The surface that the binder covered on LptC, a periplasmic protein of the lipopolysaccharide export system, here from Nitrospirota, consisted of an exposed β-strand edge near the C-terminus and a largely hydrophobic face beside it.

Target sequence: MILACFLAYLLVTNSTTVSTPTAAAPGSMGTADATISKFTFTQTKGDTVQWQVQAQEARLFERDKQAKLQVVVVTLFGQQGKELTVNGDEGTLNTETKNFVLANRSEPLVISTQSGYVIYTNHLAWTDQTREIRTQDPVRIVGHGLEVTGRGLLGHLDTEEFEVLEDVHVDLAPAS

Starting sequence of the 64-residue minibinder: MSVDAPGKFKLIINKDGKQIIVIVLDENTELIYYFNTDELFLARFDPDEDEYDIEKLDDFDELQ

In silico complex, binder last:
Amino acid sequence: MILACFLAYLLVTNSTTVSTPTAAAPGSMGTADATISKFTFTQTKGDTVQWQVQAQEARLFERDKQAKLQVVVVTLFGQQGKELTVNGDEGTLNTETKNFVLANRSEPLVISTQSGYVIYTNHLAWTDQTREIRTQDPVRIVGHGLEVTGRGLLGHLDTEEFEVLEDVHVDLAPAS
Amino acid sequence: MSVDAPGKFKLIINKDGKQIIVIVLDENTELIYYFNTDELFLARFDPDEDEYDIEKLDDFDELQ
């Protein structure tokens, strides 16, 4: 019953593609309902890939509509192809909203832009409806002779705008 | 150039083919830097005129 409803939900969201190489029996309370090696989740709108998540392991919790991910690479696509790549140790994907969160415990998340900027922070949230990335943590942006530090980040993928929200320090040097 | 700001920093990549930095210095004052032309502008909002007064800065030392 619950698995069938979950699959029907995925089919109704006409922009969602899920790679599930192996499904396990539904789990007990507190354990995953399925564990998937080499997990891929692709969000599509029409013929256009919006973003893709790859993980070495995904644990699915059907009741919570979540996939908990280990060793994660996220690729976010803009109007001209690949726009952002994020590498993280852990992630949580909400399979209903298509929102996700990446977090590292000890080393920074590394966000690489196609334009040549690198952004460091500890936590990153994606809101699929607005196509925004957000964090409340300290951030550092480096690239093209620019170095910016501050607290909080809001990135709009479709406009290619990134805001550092407070406590801003900017170093800008001529390009070498 | 080094700038500390209590306000926001905005990086705009590929706005009409331009890469732009906006640094909010206070409620009415922003620095705007254009990577493509290496131009720096100081924009002040004049509440009496309800418009911005924009000045091109010739030297980053003018901010010190």
């Amino acid at each position: 019953m619950i698995l069938a409803c979950f699959l029907a939900y995925l089919l109704v969201t006409n922009s969602t593609t899920v790679s599930t190489p192996t499904a396990a029996a539904p789990g007990s309370m507190g354990t995953a309902d399925a564990t998937i090696s080499k997990f891929t989740f692709t969000q599509t709108k029409g013929d256009t890939v919006q973003w893709q998540v790859q993980a070495q392991e995904a644990r699915l919790f059907e009741r919570d509509k979540q996939a908990k991910l280990q060793v994660v690479v996220v690729t976010l696509f803009g109007q001209q192809g690949k726009e952002l790549t994020v590498n993280g140790d852990e992630g949580t994907l909400n399979t209903e909203t298509k929102n996700f969160v990446l977090a590292n415990r000890s080393e920074p998340l590394v966000i690489s832009t196609q334009s040549g900027y690198v952004i460091y922070t500890n936590h990153l949230a994606w809101t699929d409806q607005t196509r925004e990335i957000r964090t409340q943590d300290p951030v550092r942006i480096v690239g093209h002779g620019l170095e910016v530090t501050g607290r909080g980040l809001l990135g709009h993928l479709d406009t290619e705008e990134f805001e550092v929200l407070e406590d801003v320090h900017v170093d800008l040097a001529p390009a070498s | 150039m080094s700038v500390d700001a209590p306000g926001k920093f905005k990086l705009i990549i590929n706005k009409d083919g331009k890469q732009i930095i906006v640094i909010v210095l206070d409620e009415n004052t922003e620095l705007i830097y254009y990577f493509n032309t290496d131009e720096l502008f100081l924009a002040r909002f004049d509440p009496d005129e309800d418009e911005y007064d924009i000045e091109k800065l010739d030297d980053f030392d003018e901010l010190q």

In the starting design, the binder's first two strands formed backbone hydrogen bonds along the target from Glu160 to Leu172, while its side chains reached the target's Tyr117, Leu146 and neighbouring residues. Every residue numbered above 100 here belongs to the target. All structures and changes in binding were computed, and none was measured. Each variant was made from, and compared with, the best design so far, termed the incumbent.

The Phe9Ala variant's engagement with the target likely intensified. In the binder's second strand, Phe9 had lain against the target's Leu146, Val148, Val164, Val168 and Val170. Alanine retained only the Val168 contact and the backbone hydrogen bond to Val164, but the binder's Pro6 gained a backbone bond to Asp167, and its Lys10 switched salt-bridge partners from Glu163 to Glu161. Removing the ring may have let the strands settle together more closely. This variant became the incumbent.

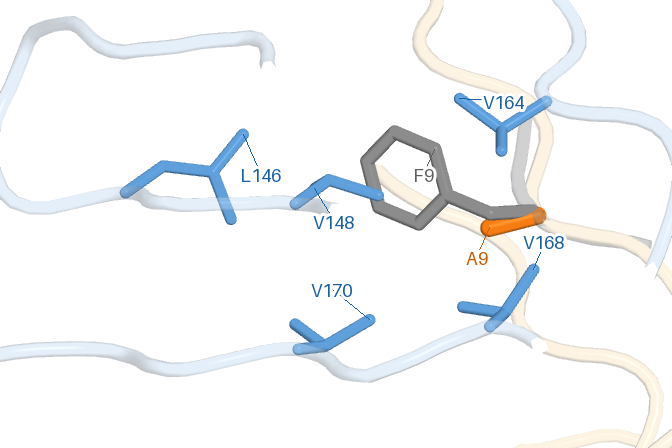
Phe9Ala beside the target's Leu146, Val148, Val164, Val168 and Val170, with the old side chain in gray, the new one in orange and target residues in blue. Here and below, any dashes link polar atoms that lie close in one sampled model; the text follows the consensus of the predictions, so the two can differ.

Where Ala5Glu, Lys10Phe and Phe35Tyr were made together, predicted affinity fell sharply. Ala5 had paired with the target's Val168 through its backbone, Lys10 had formed the salt bridge to Glu161, and Phe35 had rested on Leu146 and Leu172. The variant could not be placed reliably on the target, and the loss could not be assigned to one mutation.

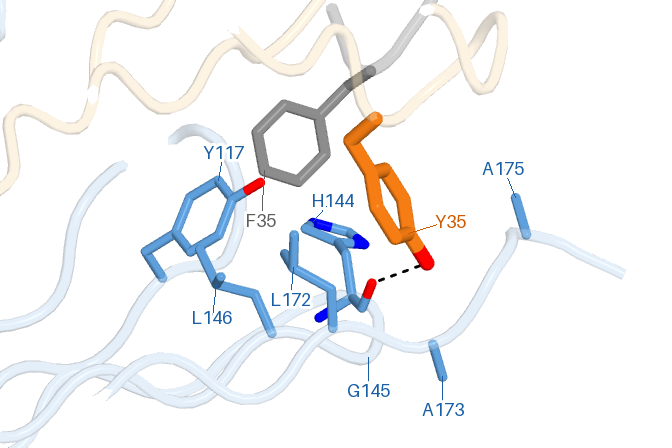
Phe35Tyr near the target's His144, Leu146 and Leu172.

Phe35Glu weakened modelled binding. The loop residue gave up its contacts with the target's Leu146 and Leu172 and only grazed His144, while the binder's Lys8 lost a salt bridge to Glu163. A carboxylate was probably a poor substitute for an aromatic ring against these leucines.

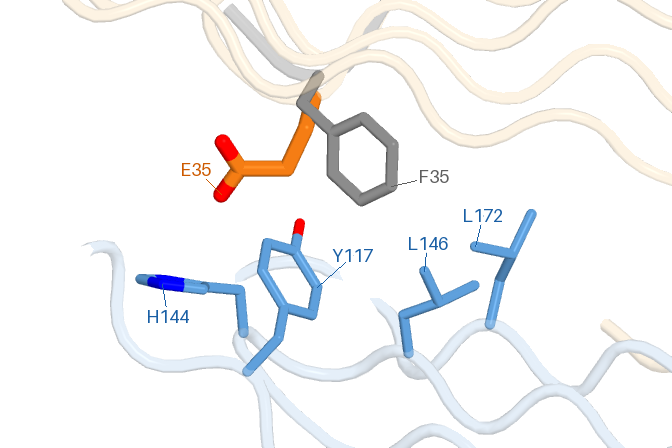
Phe35Glu with the target's His144, Leu146 and Leu172.

Gln19Phe was expected to lower affinity for the target substantially. Gln19, in a binder loop, had hydrogen-bonded to the target's Tyr117, whereas phenylalanine found no lasting contact, and Lys10 also lost its hold on Glu161. The site appeared to need a side chain capable of hydrogen bonding.

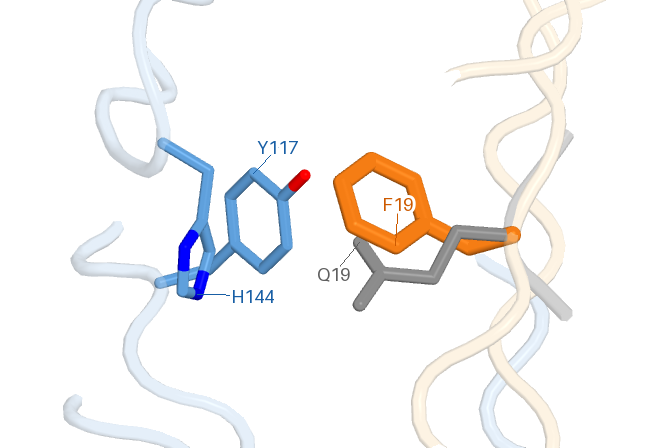
Gln19Phe with the target's Tyr117 and His144.

With Lys8Pro, the complex was predicted to form more readily. Lys8, in the second strand, had formed a salt bridge with the target's Glu163 and leaned on Leu165; proline made close contact with both. Its ring restricts the backbone and may have held the strand in a shape suited to pairing, outweighing the lost charge. The mutation was carried forward.

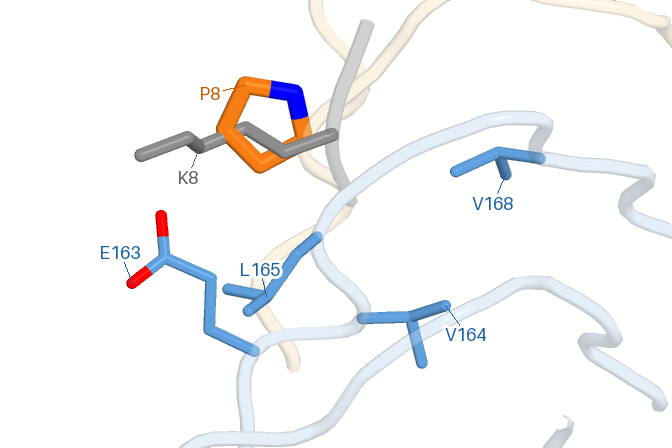
Lys8Pro beside the target's Glu163 and Leu165.

The engagement of the variant combining Met1Ser, Ala43Val and Tyr52Phe likely strengthened. Ser1 preserved the backbone hydrogen bond to the target's Leu172 but shed methionine's packing against it. Positions 43 and 52, in the fifth and sixth strands, had no consistent target contact before or after. The contacts did not explain the gain, and all three mutations entered the incumbent together.

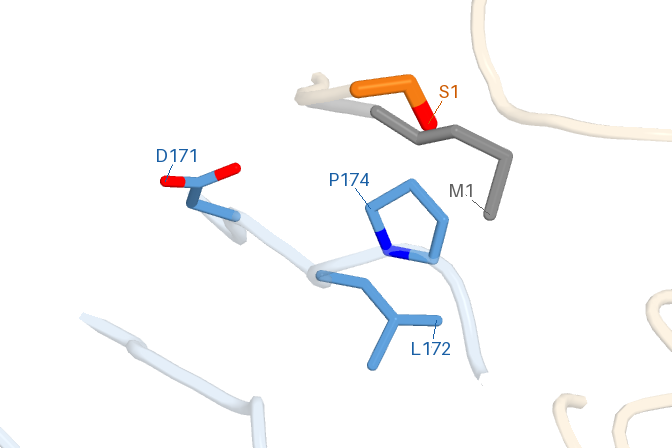
Met1Ser near the target's Asp171, Leu172 and Pro174.

Where Lys10Leu, Leu11Ile and Ile23Trp were combined, computed affinity dropped steeply, and no dependable bound arrangement emerged. Lys10 had engaged the target's Glu161 and Glu163, Leu11 had touched Tyr117 and Leu146, and Ile23 had met Val170. Loss of charge, altered branching or added bulk could each have contributed.

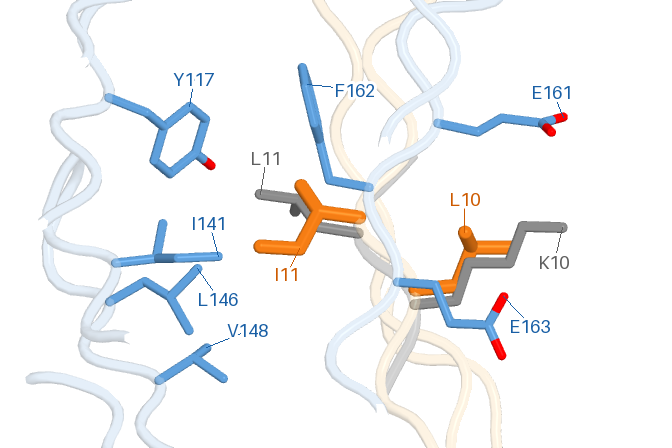
Leu11Ile and Lys10Leu among the target's Tyr117, Leu146, Glu161, Phe162 and Glu163.

Asp4Met, Lys10Gln and Phe60Trp together greatly weakened predicted binding. Met4 lay against the target's His169 in place of aspartate's hydrogen bond. Gln10 reduced the Glu161 salt bridge to a neutral hydrogen bond and lost Glu163, while Trp60 kept phenylalanine's contact with Leu172 but not with Val170. The binder's Ile21 newly reached Val170. Weaker polar pairing was a plausible cause, although no mutation was isolated.

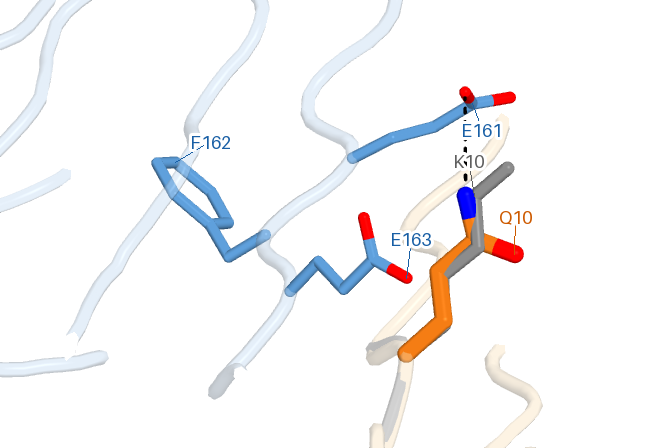
Lys10Gln beside the target's Glu161, Phe162 and Glu163.

Ser1Trp was expected to lower affinity. Tryptophan maintained the backbone bond to the target's Leu172 and added packing on Val170 and Leu172, and the binder's Val3 also gained contact with Val170. However, the binder's Phe60 lost both of those residues, suggesting that the indole displaced a better-placed ring.

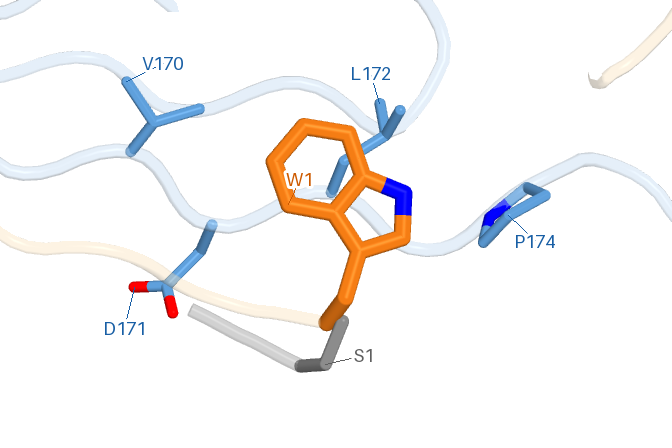
Ser1Trp with the target's Val170 and Leu172.

After Asp38Glu, the complex was predicted to form about as readily as before. Asp38, in the fifth strand, had rested against the target's Ala175, which the longer glutamate merely brushed. This peripheral contact seemed to matter little, and the incumbent was retained.

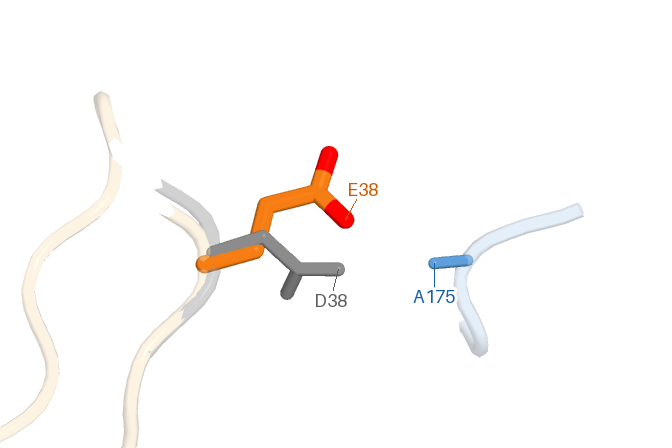
Asp38Glu near the target's Ala175.

The Gln19Arg variant's engagement likely remained steady. Arginine still lay against the target's Tyr117, but exchanged glutamine's hydrogen bond to that residue for a bond and packing with His144. The binder's Ile13 lost its packing on Glu160. One polar partner could apparently replace another, though the mutation was not adopted.

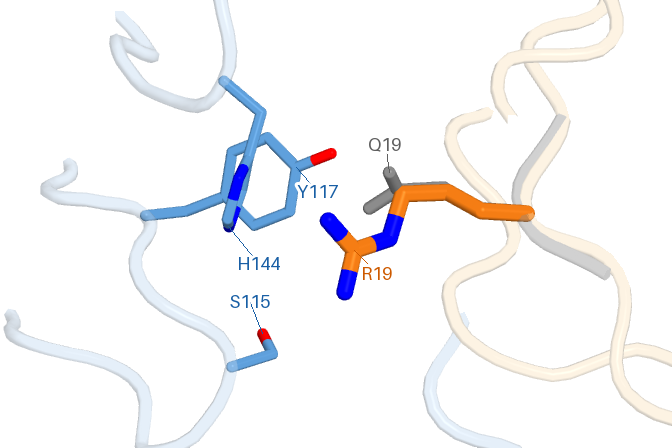
Gln19Arg among the target's Ser115, Tyr117 and His144.

Where Gln19His was made, modelled affinity was essentially preserved. Histidine kept both the hydrogen bond and the packing with the target's Tyr117 and reached His144, as did the binder's Phe35. Since this ring was tolerated, phenylalanine had more probably suffered from its lack of polar groups than from its ring shape. The incumbent kept Gln19.

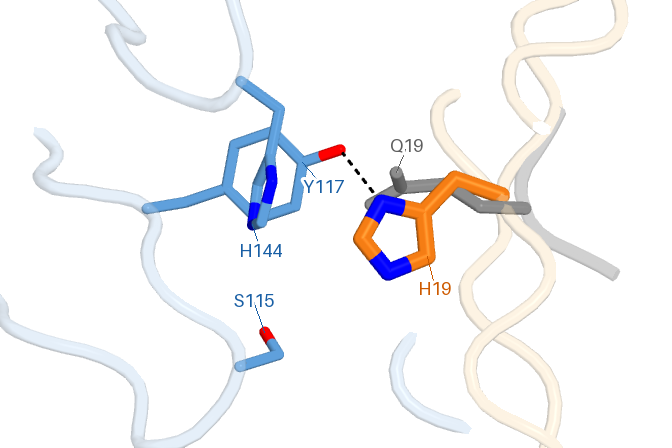
Gln19His among the target's Ser115, Tyr117 and His144.

Ala9Arg, Leu11Met and Phe35Tyr together severely weakened computed binding, leaving no trustworthy model of the complex. Ala9 had sat against the target's Val168, Leu11 against Tyr117 and Leu146, and Phe35 against Leu146 and Leu172. A long, charged arginine would plausibly fit poorly where alanine had been favored, but the other mutations could also have been responsible.

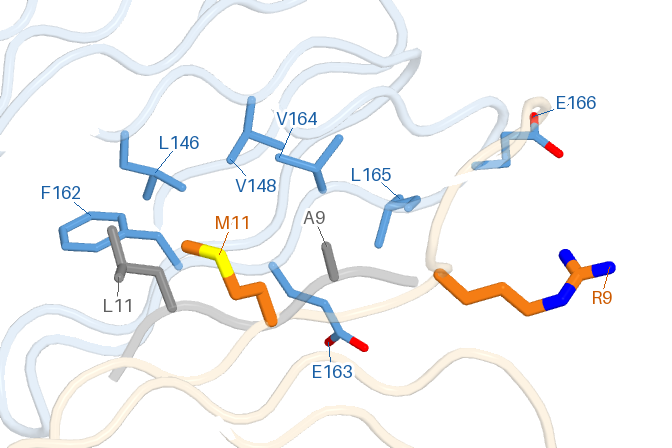
Leu11Met and Ala9Arg, overlaid on the incumbent's pose, near the target's Leu146, Val148, Phe162 and Val164.

Ile12Thr was expected to leave affinity largely intact. Both residues lay against the target's Glu161, although the neighbouring Ile13 again lost its packing on Glu160. Threonine shares isoleucine's strand-favoring β-branch, which may have sufficed beside a polar partner. The mutation was not retained.

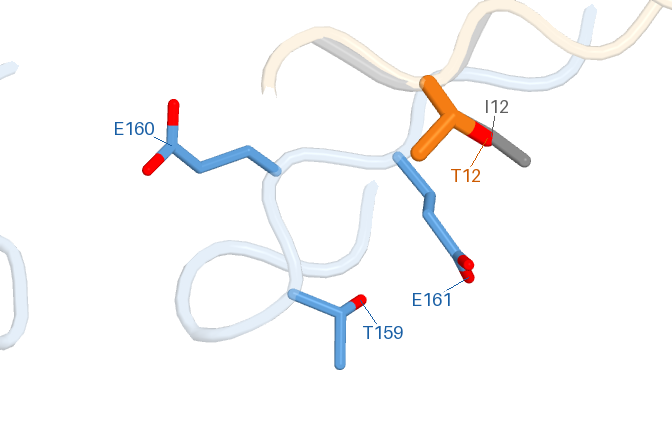
Ile12Thr beside the target's Glu160 and Glu161.

With Val3Ile, the complex was predicted to form roughly as readily, and the incumbent stood. Either residue contributed a backbone hydrogen bond from the first strand to the target's Val170, and the additional carbon found no new contact.

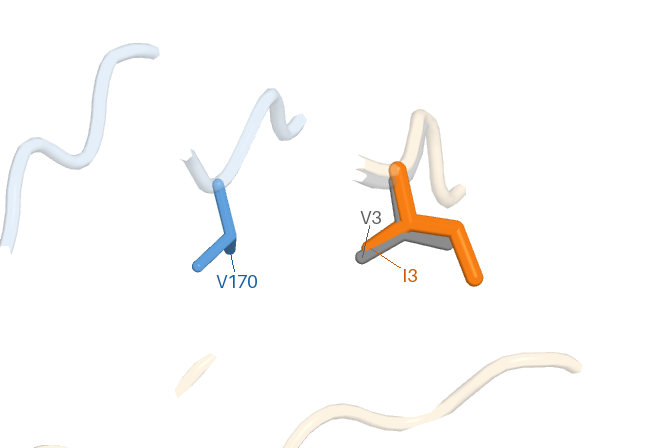
Val3Ile next to the target's Val170.

The Ile13Val variant's engagement likely held steady, so it did not replace the incumbent. The shorter loop residue lost the target's Ser115 and Phe162 but retained Tyr117 and Glu160, including the backbone bond to the latter. The outer reach of isoleucine therefore seemed dispensable.

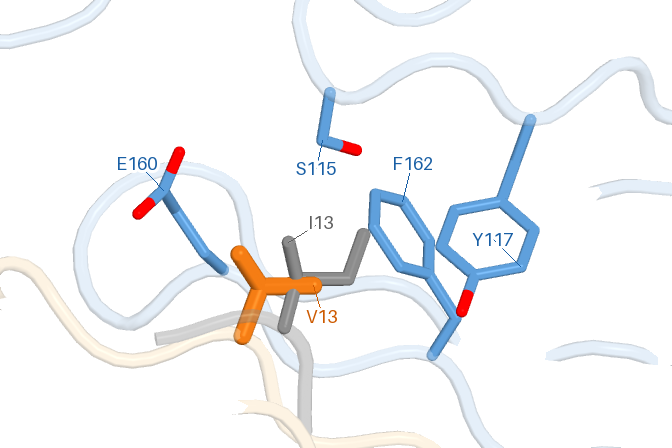
Ile13Val among the target's Ser115, Tyr117, Glu160 and Phe162.

Where Ile21Lys was made, predicted affinity fell markedly. Ile21, in the third strand, had rested on the target's Leu146, and with lysine no credible binding mode was found. Burying a charge against this hydrophobic face was probably costly.

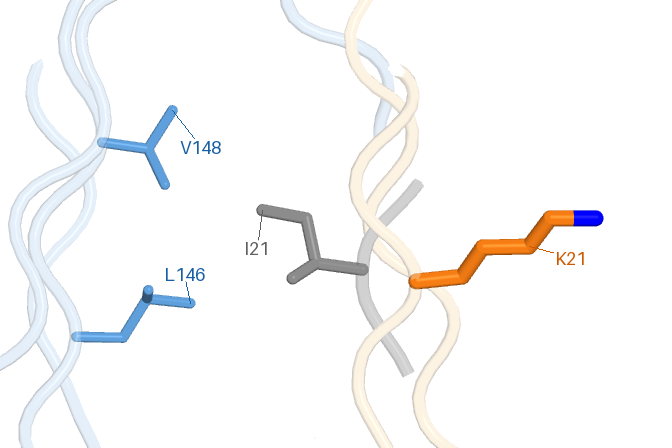
Ile21Lys beside the target's Leu146 and Val148.

The best design overall carried Met1Ser, Lys8Pro, Phe9Ala, Ala43Val and Tyr52Phe. It was predicted to bind far better than the starting design, through a confidently modelled interface.

Final sequence: SSVDAPGPAKLIINKDGKQIIVIVLDENTELIYYFNTDELFLVRFDPDEDEFDIEKLDDFDELQ

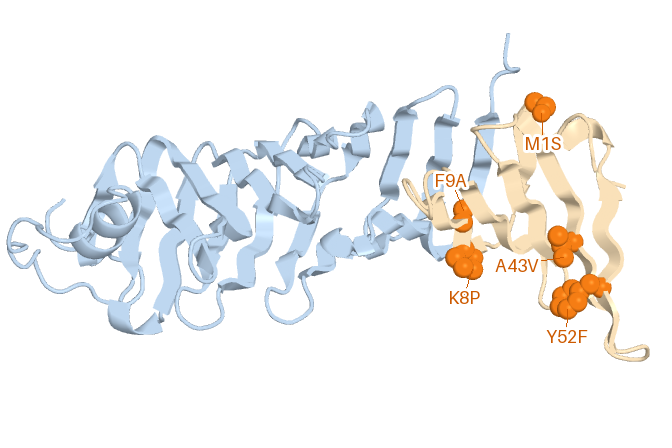
The final complex, with the target in pale blue, the binder in pale orange and side chains that differ from the start as orange spheres.

Taken together, the predictions favored a binder that paired closely with the target's strand edge, through backbone bonds from positions 1, 3, 5, 6, 9, 11 and 13. Along that edge they preferred alanine to phenylalanine at position 9, proline to lysine at position 8, and serine to tryptophan at position 1. Behind it, they favored hydrophobic cover for the target's Leu146, Val170 and Leu172, supplied by the binder's Leu11, Ile21, Ile23, Tyr33, Phe35 and Phe60. Position 19 called for a hydrogen-bonding side chain near the target's Tyr117 and His144, with glutamine, arginine and histidine serving about equally.

The binder's Lys10, facing the target's Glu161 and Glu163, appeared worth keeping, although it was only ever replaced alongside other residues. Positions 3, 12, 13 and 38 tolerated modest substitutions. The predictions argued against lysine at position 21, glutamate at position 35, a purely nonpolar ring at position 19, and bulk that added contacts at the expense of strand pairing or existing packing.